# A helical minibinder against a YgiT-type zinc finger protein

The target was a YgiT-type zinc finger protein from a Candidatus Lokiarchaeota archaeon: MKSVTKILKHNNQCGICNNKIDNSMNIYTSKFIPIPACEECSRKYSDEDLEIMLNMFLAYGGYFGQFPQEHFSLKKSLNNMRQIRRAGVEQAEEMNILLLHTALLHGIPPHQYFSELE

The starting binder had 82 residues: KSLEQLEDNLGKLRQMIKRTKEVIEELKEEKKEKEEKAEKEGDEEAKKDAKLVGKAIKSQKEFLKFLEKKDKRMEKKRKAMQ

In silico complex, binder last:
């Protein structure tokens, strides 16, 4: 893991979309994580989703909503990974993390991701 | 959702729980290193860094609670389907 303190201290960029934040912008500030979300992302996502995404940023890296595509299907992706696992692929943990990361990159919010798991 | 699908998805959730626990332990080690540097070298920035890492640990623990609540709910559903 890259140094967390560097991430936490250089917060002139949105933790969700990576766009630059300036002093005039209304930002979302977490109660726990001093990583900001820009005004656009704070309008787009609920506070609960923002907290989850900021924690995912710390745990997994990456930024979110970079490649919004209306045809991405989380349900289809979950089914494909199930078939790959039944075929005995060794790296299911990495594939699971990649699916989560891919869903977030395509703009699937956390509440939708976890709803599809349930 | 079929029993097999639910069991697969529980596996995915449990991998996220495992990773979040690992991240918490990594953060605890970084906090300890910053605290030791602050004490041994009188490094005021390392002291501030330790406090920032402490906040990140608290946030990751809240995220872990969220995941474990999901796990509990999904496990109850799985047992009801058996």
């Amino acid at each position: 893991m890259k140094s967390v303190t560097k991430i936490l201290k250089h917060n002139n960029q949105c933790g969700i979309c990576n766009n630059k934040i300036d002093n005039s912008m209304n930002i979302y500030t977490s109660k726990f994580i001093p990583i900001p979300a820009c005004e656009e992302c704070s309008r787009k996502y609920s506070d609960e989703d923002l907290e989850i995404m900021l924690n995912m940023f710390l745990a997994y890296g990456g930024y979110f909503g970079q490649f919004p595509q209306e045809h991405f299907s989380l349900k289809k992706s979950l089914n494909n990974m199930r078939q790959i696992r039944r075929a005995g692929v060794e790296q299911a943990e990495e594939m699971n993390i990649l699916l989560l990361h891919t869903a977030l990159l395509h703009g699937i919010p956390p509440h939708q991701y976890f709803s599809e798991l349930e | 959702k079929s029993l097999e699908q639910l069991e697969d998805n529980l596996g995915k959730l449990r991998q996220m729980i495992k990773r979040t626990k690992e991240v918490i332990e990594e953060l605890k080690e970084e906090k300890k290193e910053k605290e030791e540097k602050a004490e041994k070298e009188g490094d005021e920035e390392a002291k501030k860094d330790a406090k920032l890492v402490g906040k990140a640990i608290k946030s990751q623990k809240e995220f872990l609670k969220f995941l474990e609540k999901k796990d509990k709910r999904m496990e109850k559903k799985r047992k009801a389907m058996q």

The binder laid two helices across a mostly helical site. Helix 1 ran from the target's basic patch at R82 and R85, past N96 and A59, to the target's N-terminus. Helix 2 returned along the target's F32 loop, then I52, N55 and F114, to the C-terminal E118.

All structures and binding outcomes here are computational predictions, not measurements. Each variant was built on, and compared with, the best design so far, called the reference. Replacements always refer to the binder.

## Around A59 and the F32 loop

The first variant combined K18→Q and V23→L. K18 had no steady partner, while V23 rested against the target's M1 and A59. The pair scored below the reference and yielded no reliable pose. Leucine may have crowded the valine's site, but that is only a guess.

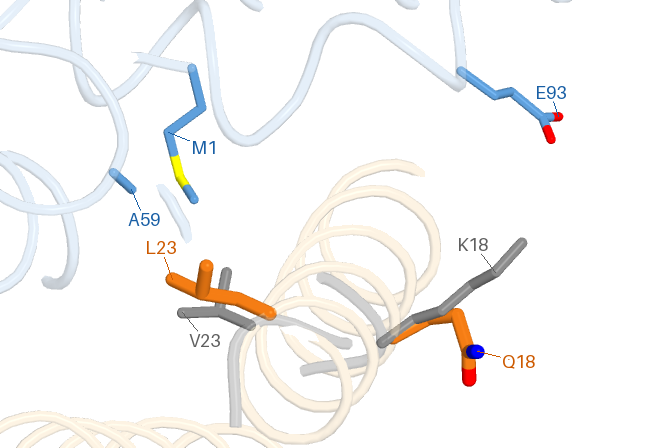
V23→L and K18→Q with target M1, A59 and E93, showing old side chains in gray, new ones in orange and target residues in blue. Here and below, any dashes link polar atoms that lie close in one sampled model; a bond that most other predictions lack is treated as absent in the text.

K34→E came with S59→D. K34 only grazed the target's T5, whereas S59 lay against its F32 and I33 and hydrogen-bonded to its N55. The calculation strongly disfavored this variant and could not place it with confidence. Burying a carboxylate beside two hydrophobic residues is a plausible cause.

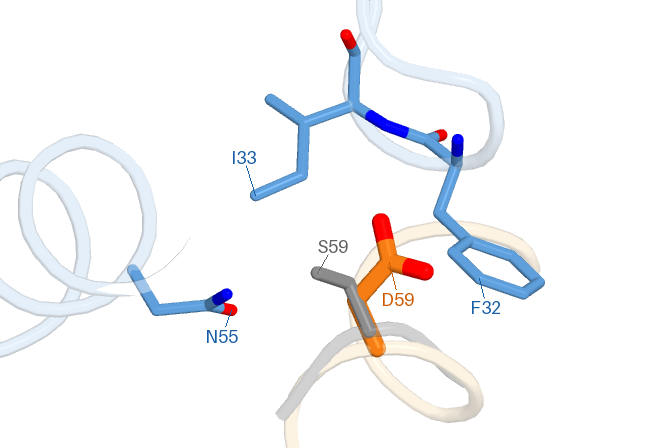
S59→D, overlaid on the earlier design's pose, with target F32, I33 and N55.

R19→I and Q60→Y replaced two hydrogen-bonding residues. R19 bonded to the target's A59 backbone and leaned on Y60, while Q60 bonded to the target's N55, backbone included. The result was a poorer predicted binder, again with an uncertain pose. Isoleucine cannot make such side-chain bonds, and tyrosine probably could not reproduce glutamine's geometry.

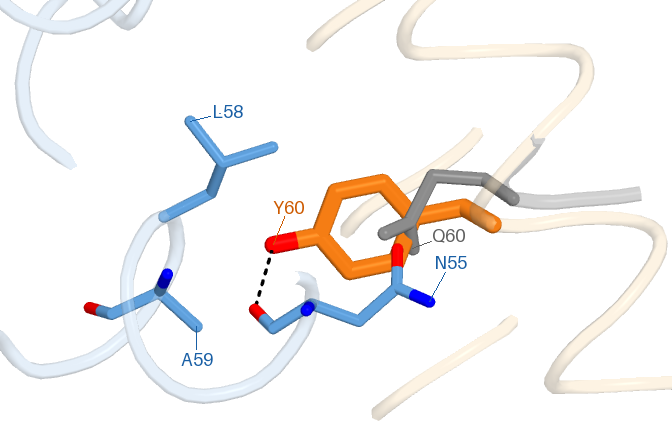
Q60→Y with target N55, L58 and A59.

In T20→V with K55→N, the threonine had no lasting contact and the lysine just brushed the target's F32. This variant scored above the reference and took its place. The new asparagine settled against F32 and binder Q60 reached target L58, though V20 still lacked a steady partner. A shorter side chain may have suited the ring, but either replacement could have been responsible.

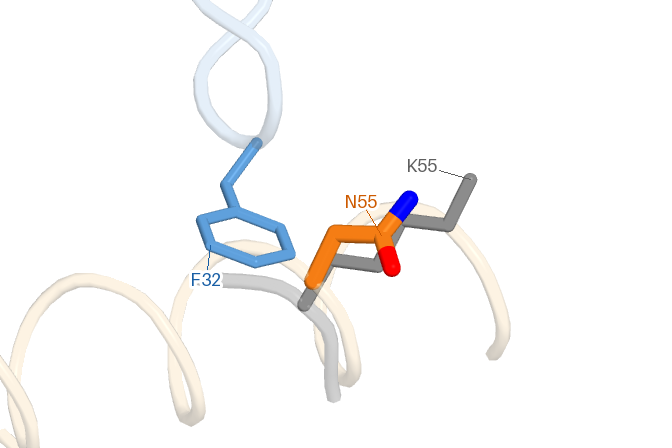
K55→N with target F32.

S59→G, made alone, removed the serine touching the target's F32, I33 and N55. The calculation favored it, and it became the reference. Glycine scarcely met those residues, but neighboring Q60 gained a backbone hydrogen bond to target N55. Removing the hydroxyl may have let the helix settle more comfortably.

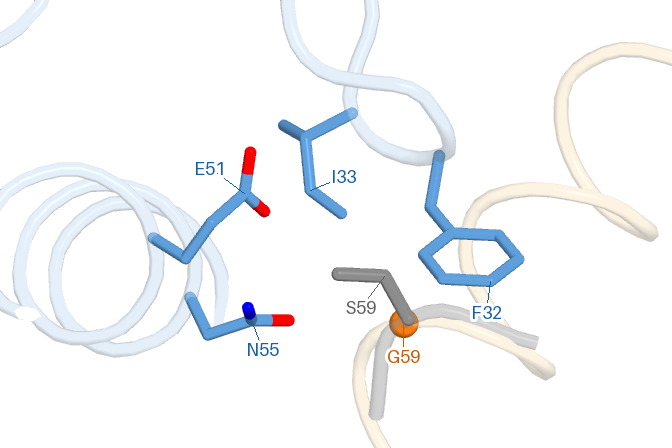
S59→G with target F32, I33, E51 and N55.

## The basic patch and L117

Q5→E was paired with K12→L. Q5 skimmed the target's L78 and N79, while K12 lay against L78, M81 and N96. The variant was a far better predicted binder and was carried forward. L12 packed against target M81, R82 and R85, keeping a backbone hydrogen bond to N96, whereas E5 only grazed R82. Binder D8 gained a salt bridge to target R86, and N9 a hydrogen bond to R82. Both replacements made the binder less positive opposite these arginines, which probably helped.

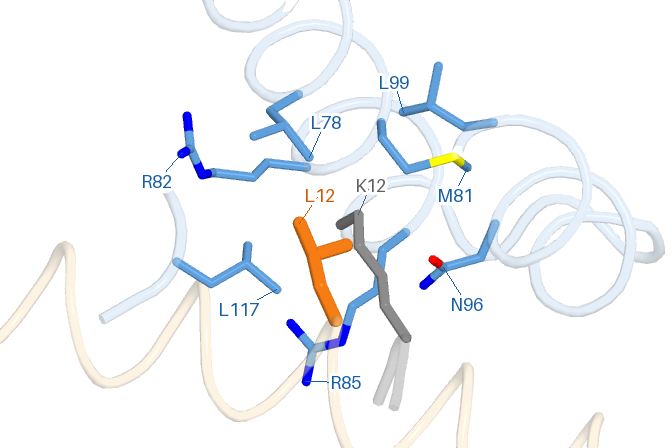
K12→L with target L78, M81, R82, R85 and N96.

Next came N9→D and L27→H. N9 hydrogen-bonded to the target's R82 and L117 backbone, and L27 touched its M1. The variant scored below the reference. H27 lay against target V4, and D9 formed a salt bridge with R82 but lost the bond to L117. Aspartate lacks asparagine's donor group, and the new ion pair may not have compensated.

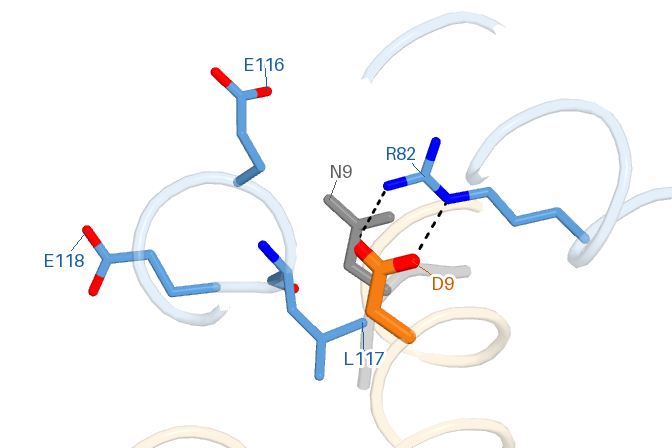
N9→D with target R82, E116, L117 and E118.

## Along helix 2

G59→L and R73→M replaced a glycine barely in reach of target I33 and N55, and an arginine paired with target E118. The calculation had no real preference, so the reference stayed. L59 contacted the target's F32, I33, E51 and N55, while M73 touched E118 without a salt bridge. There was evidently room for leucine, although gains and losses may have canceled.

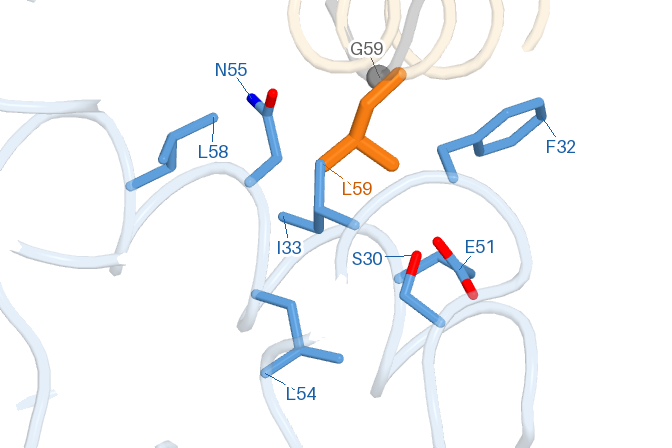
G59→L with target F32, I33, E51 and N55.

E22→L removed a charge near the target's like-charged E93, and the accompanying F66→K removed a ring resting on target E48, I52 and F114. This was a much poorer predicted binder. L22 found no steady partner, and K66 only brushed E48 and E51. Lost hydrophobic packing probably outweighed any electrostatic relief.

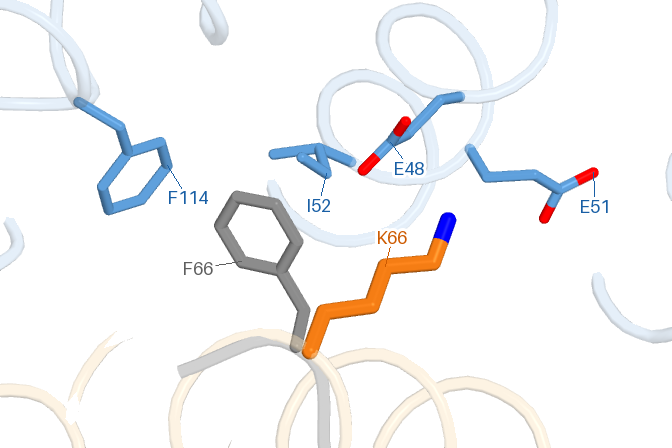
F66→K with target E48, E51, I52 and F114.

K58→R altered a residue lying against the target's F32. It scored about level with the reference and was not kept. Arginine made the same contact, suggesting that either long, basic side chain would serve.

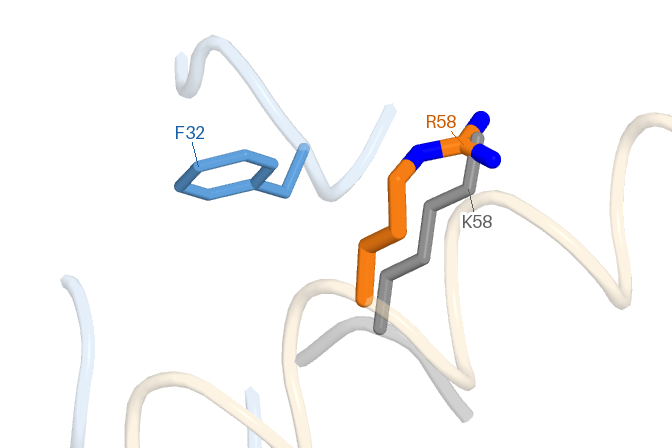
K58→R with target F32.

## L117, T5 and the central hydrophobic surface

N9→I changed the asparagine bonded to target R82 and L117, while D49→A shortened a residue touching target T5. Together they scored far below the reference. I9 still touched L117 but made neither hydrogen bond, A49 hardly reached T5, and binder L12 slipped away from target R82 and R85. As with aspartate, losing the bond to the L117 backbone was a likely cost, though neither variant isolated position 9.

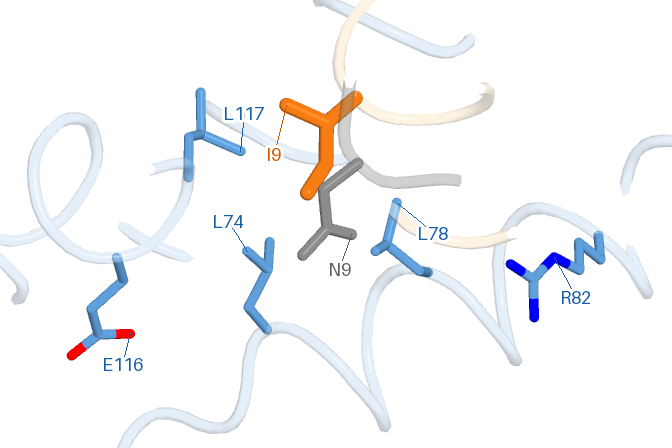
N9→I with target L78, R82, E116 and L117.

E26→I was combined with F63→L. E26 had no persistent contact, and F63 sat against the target's I52, L100 and F114. Favored by the calculation, this variant became the reference. I26 stayed out of contact, while L63 packed against target N55 and M56. On helix 1, L13 reached target F114 and R19 bonded to the A59 backbone. The smaller leucine may have allowed both helices to reseat, although I26 could also have contributed.

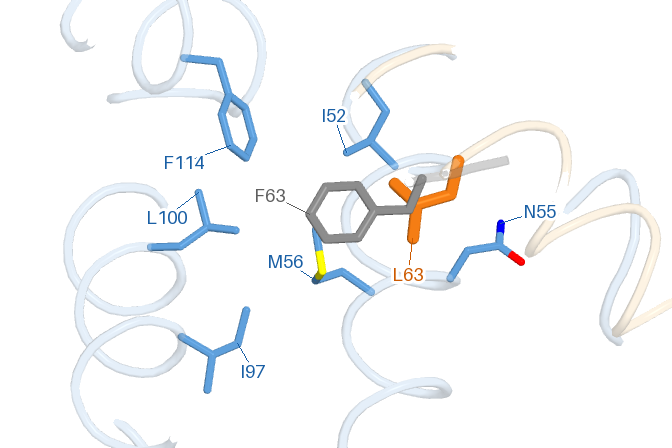
F63→L with target I52, N55, M56, L100 and F114.

## The edges of the site

K70→R changed a lysine that touched target F114 and formed a salt bridge with E118. Predicted binding was essentially unchanged, and lysine was retained. Arginine preserved both interactions, so the charge probably mattered more than its shape.

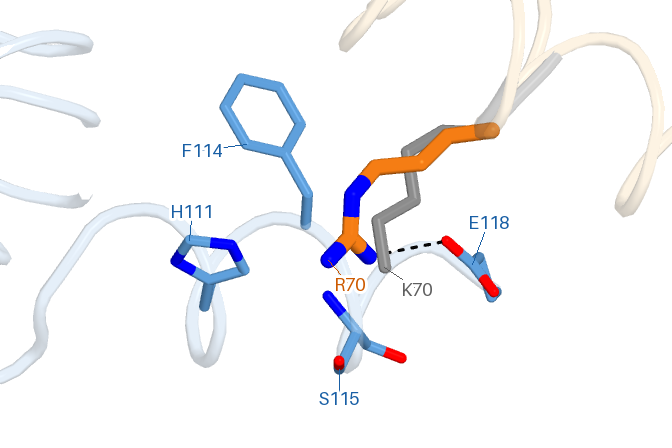
K70→R with target H111, F114, S115 and E118.

E5→D shortened a side chain that by then had a salt bridge to the target's R82. The variant scored much like the reference, which stood. Aspartate kept the bridge, presumably because the flexible arginine could adjust.

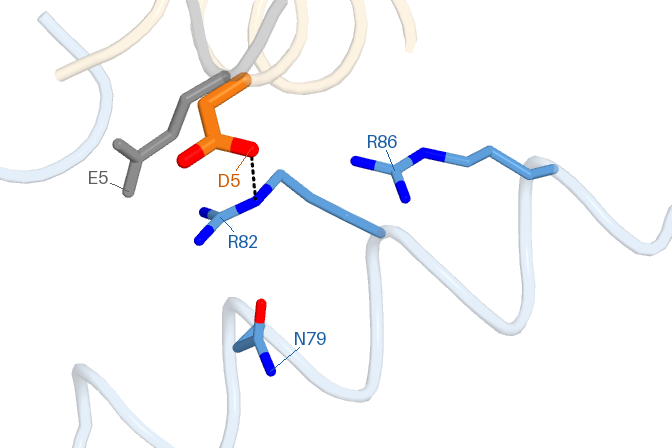
E5→D with target N79, R82 and R86.

L27→Q put a polar residue where leucine met the target's V4. The calculation neither favored nor disfavored it, and it was set aside. Glutamine still touched V4, and binder E30 gained hydrogen bonds to target residues 3 to 5. These were probably too exposed to water to add much.

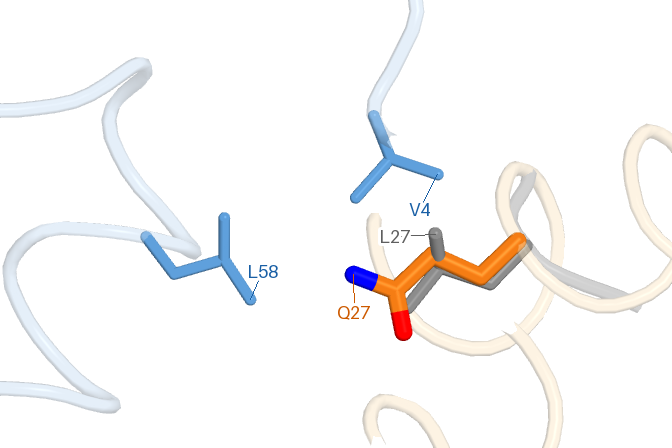
L27→Q with target V4 and L58.

## N55, N96 and the target's termini

K1→M came with Q60→N. K1 lay against the target's L117 and E118, and Q60 hydrogen-bonded to its N55 backbone. The pair was heavily disfavored by the calculation. M1 of the binder kept only the E118 contact, while N60 lost the bond and merely skimmed target N55, L58 and A59. Asparagine was probably one methylene too short; the earlier tyrosine variant also suggested a need for glutamine's geometry.

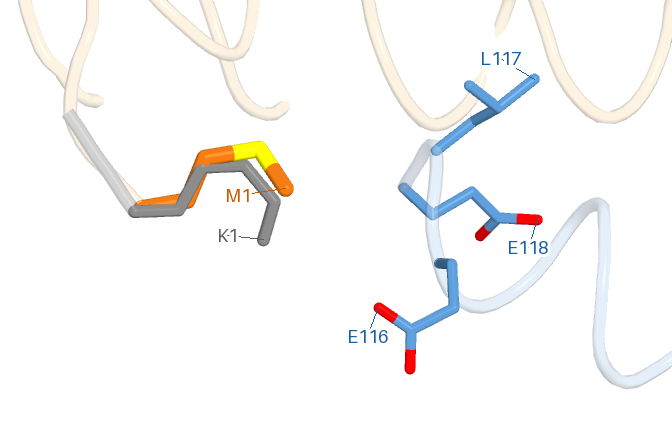
K1→M with target E116, L117 and E118.

Q15→K and L52→F affected both helices. Q15 touched the target's R85 and hydrogen-bonded to N96, while L52 nestled among its L8, K9 and P34. The variant fell far below the reference. K15 lost the bond and F52 only grazed L8. Lysine likely sat badly beside R85, and the rigid ring may not have fitted the leucine's niche.

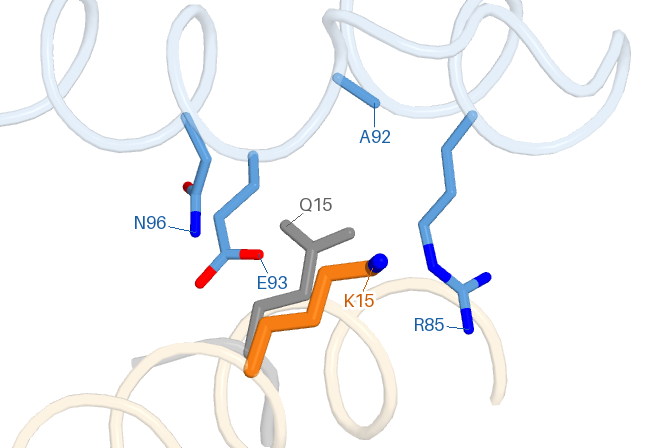
Q15→K with target R85, A92, E93 and N96.

L12→H and V20→H introduced two histidines. L12 packed against target M81, R85 and N96, and V20 lightly touched A59. A far poorer predicted binder resulted. H12 hydrogen-bonded to target N96 and Y113 but left M81 and R85, while H20 made only glancing contacts. Binder M16 also lost its packing on target N96 and I97. The new bonds apparently could not repay the disrupted packing.

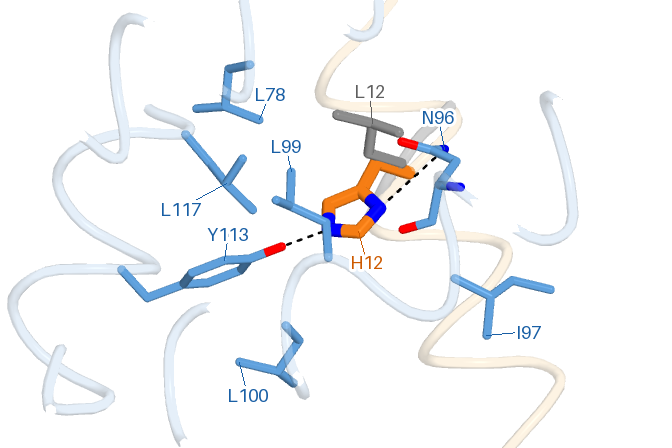
L12→H with target N96, L100, Y113 and L117.

G11→Q enlarged a residue barely touching the target's R85, and E30→N shortened one resting on its V4. The calculation strongly disfavored the combination. Q11 packed against R85 and N30 nearly lost V4, while binder M16 again left target N96 and I97. Helix 1 may have been displaced, but the contacts did not clearly explain so large a drop.

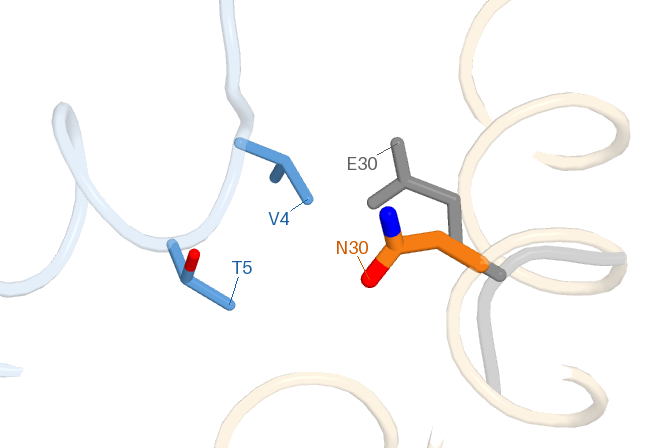
E30→N with target V4 and T5.

## What the target wants

The best design carried Q5→E, K12→L, T20→V, E26→I, K55→N, S59→G and F63→L. It was a far better predicted binder than the start, with a confidently modelled interface: KSLEELEDNLGLLRQMIKRVKEVIEILKEEKKEKEEKAEKEGDEEAKKDAKLVGNAIKGQKELLKFLEKKDKRMEKKRKAMQ

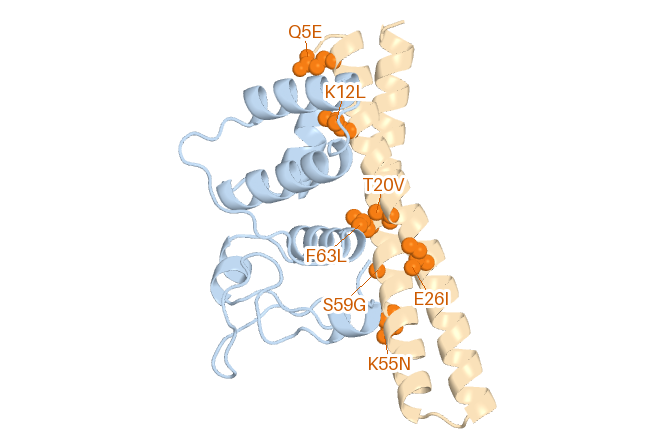
The final complex, with the target in pale blue, the binder in pale orange and side chains that differ from the start as orange spheres.

Most replacements came in pairs, so the preferences of single positions remain inferences. On helix 1, the predictions favored acidic residues at 5 and 8 facing the target's R82 and R86, and leucine at 12 against M81 and R85. They favored keeping N9 and Q15, whose amides bonded to the target's L117 backbone and N96, with M16 packed beside I97 and F114.

On helix 2, they favored leucine at 52 against target L8 and P34, glycine over serine at 59, and glutamine at 60 to reach the N55 backbone. L63 and F66 covered the target's hydrophobic M56, I52 and F114, and either lysine or arginine at 70 paired with E118. Positions 27 and 58 tolerated some change.

The calculations argued against a charge at 59 or 66, lysine or histidine at 12, lysine at 15, and any replacement that gave up the amides' hydrogen bonds to the target's backbone. Extra contacts alone did not reliably improve predicted binding.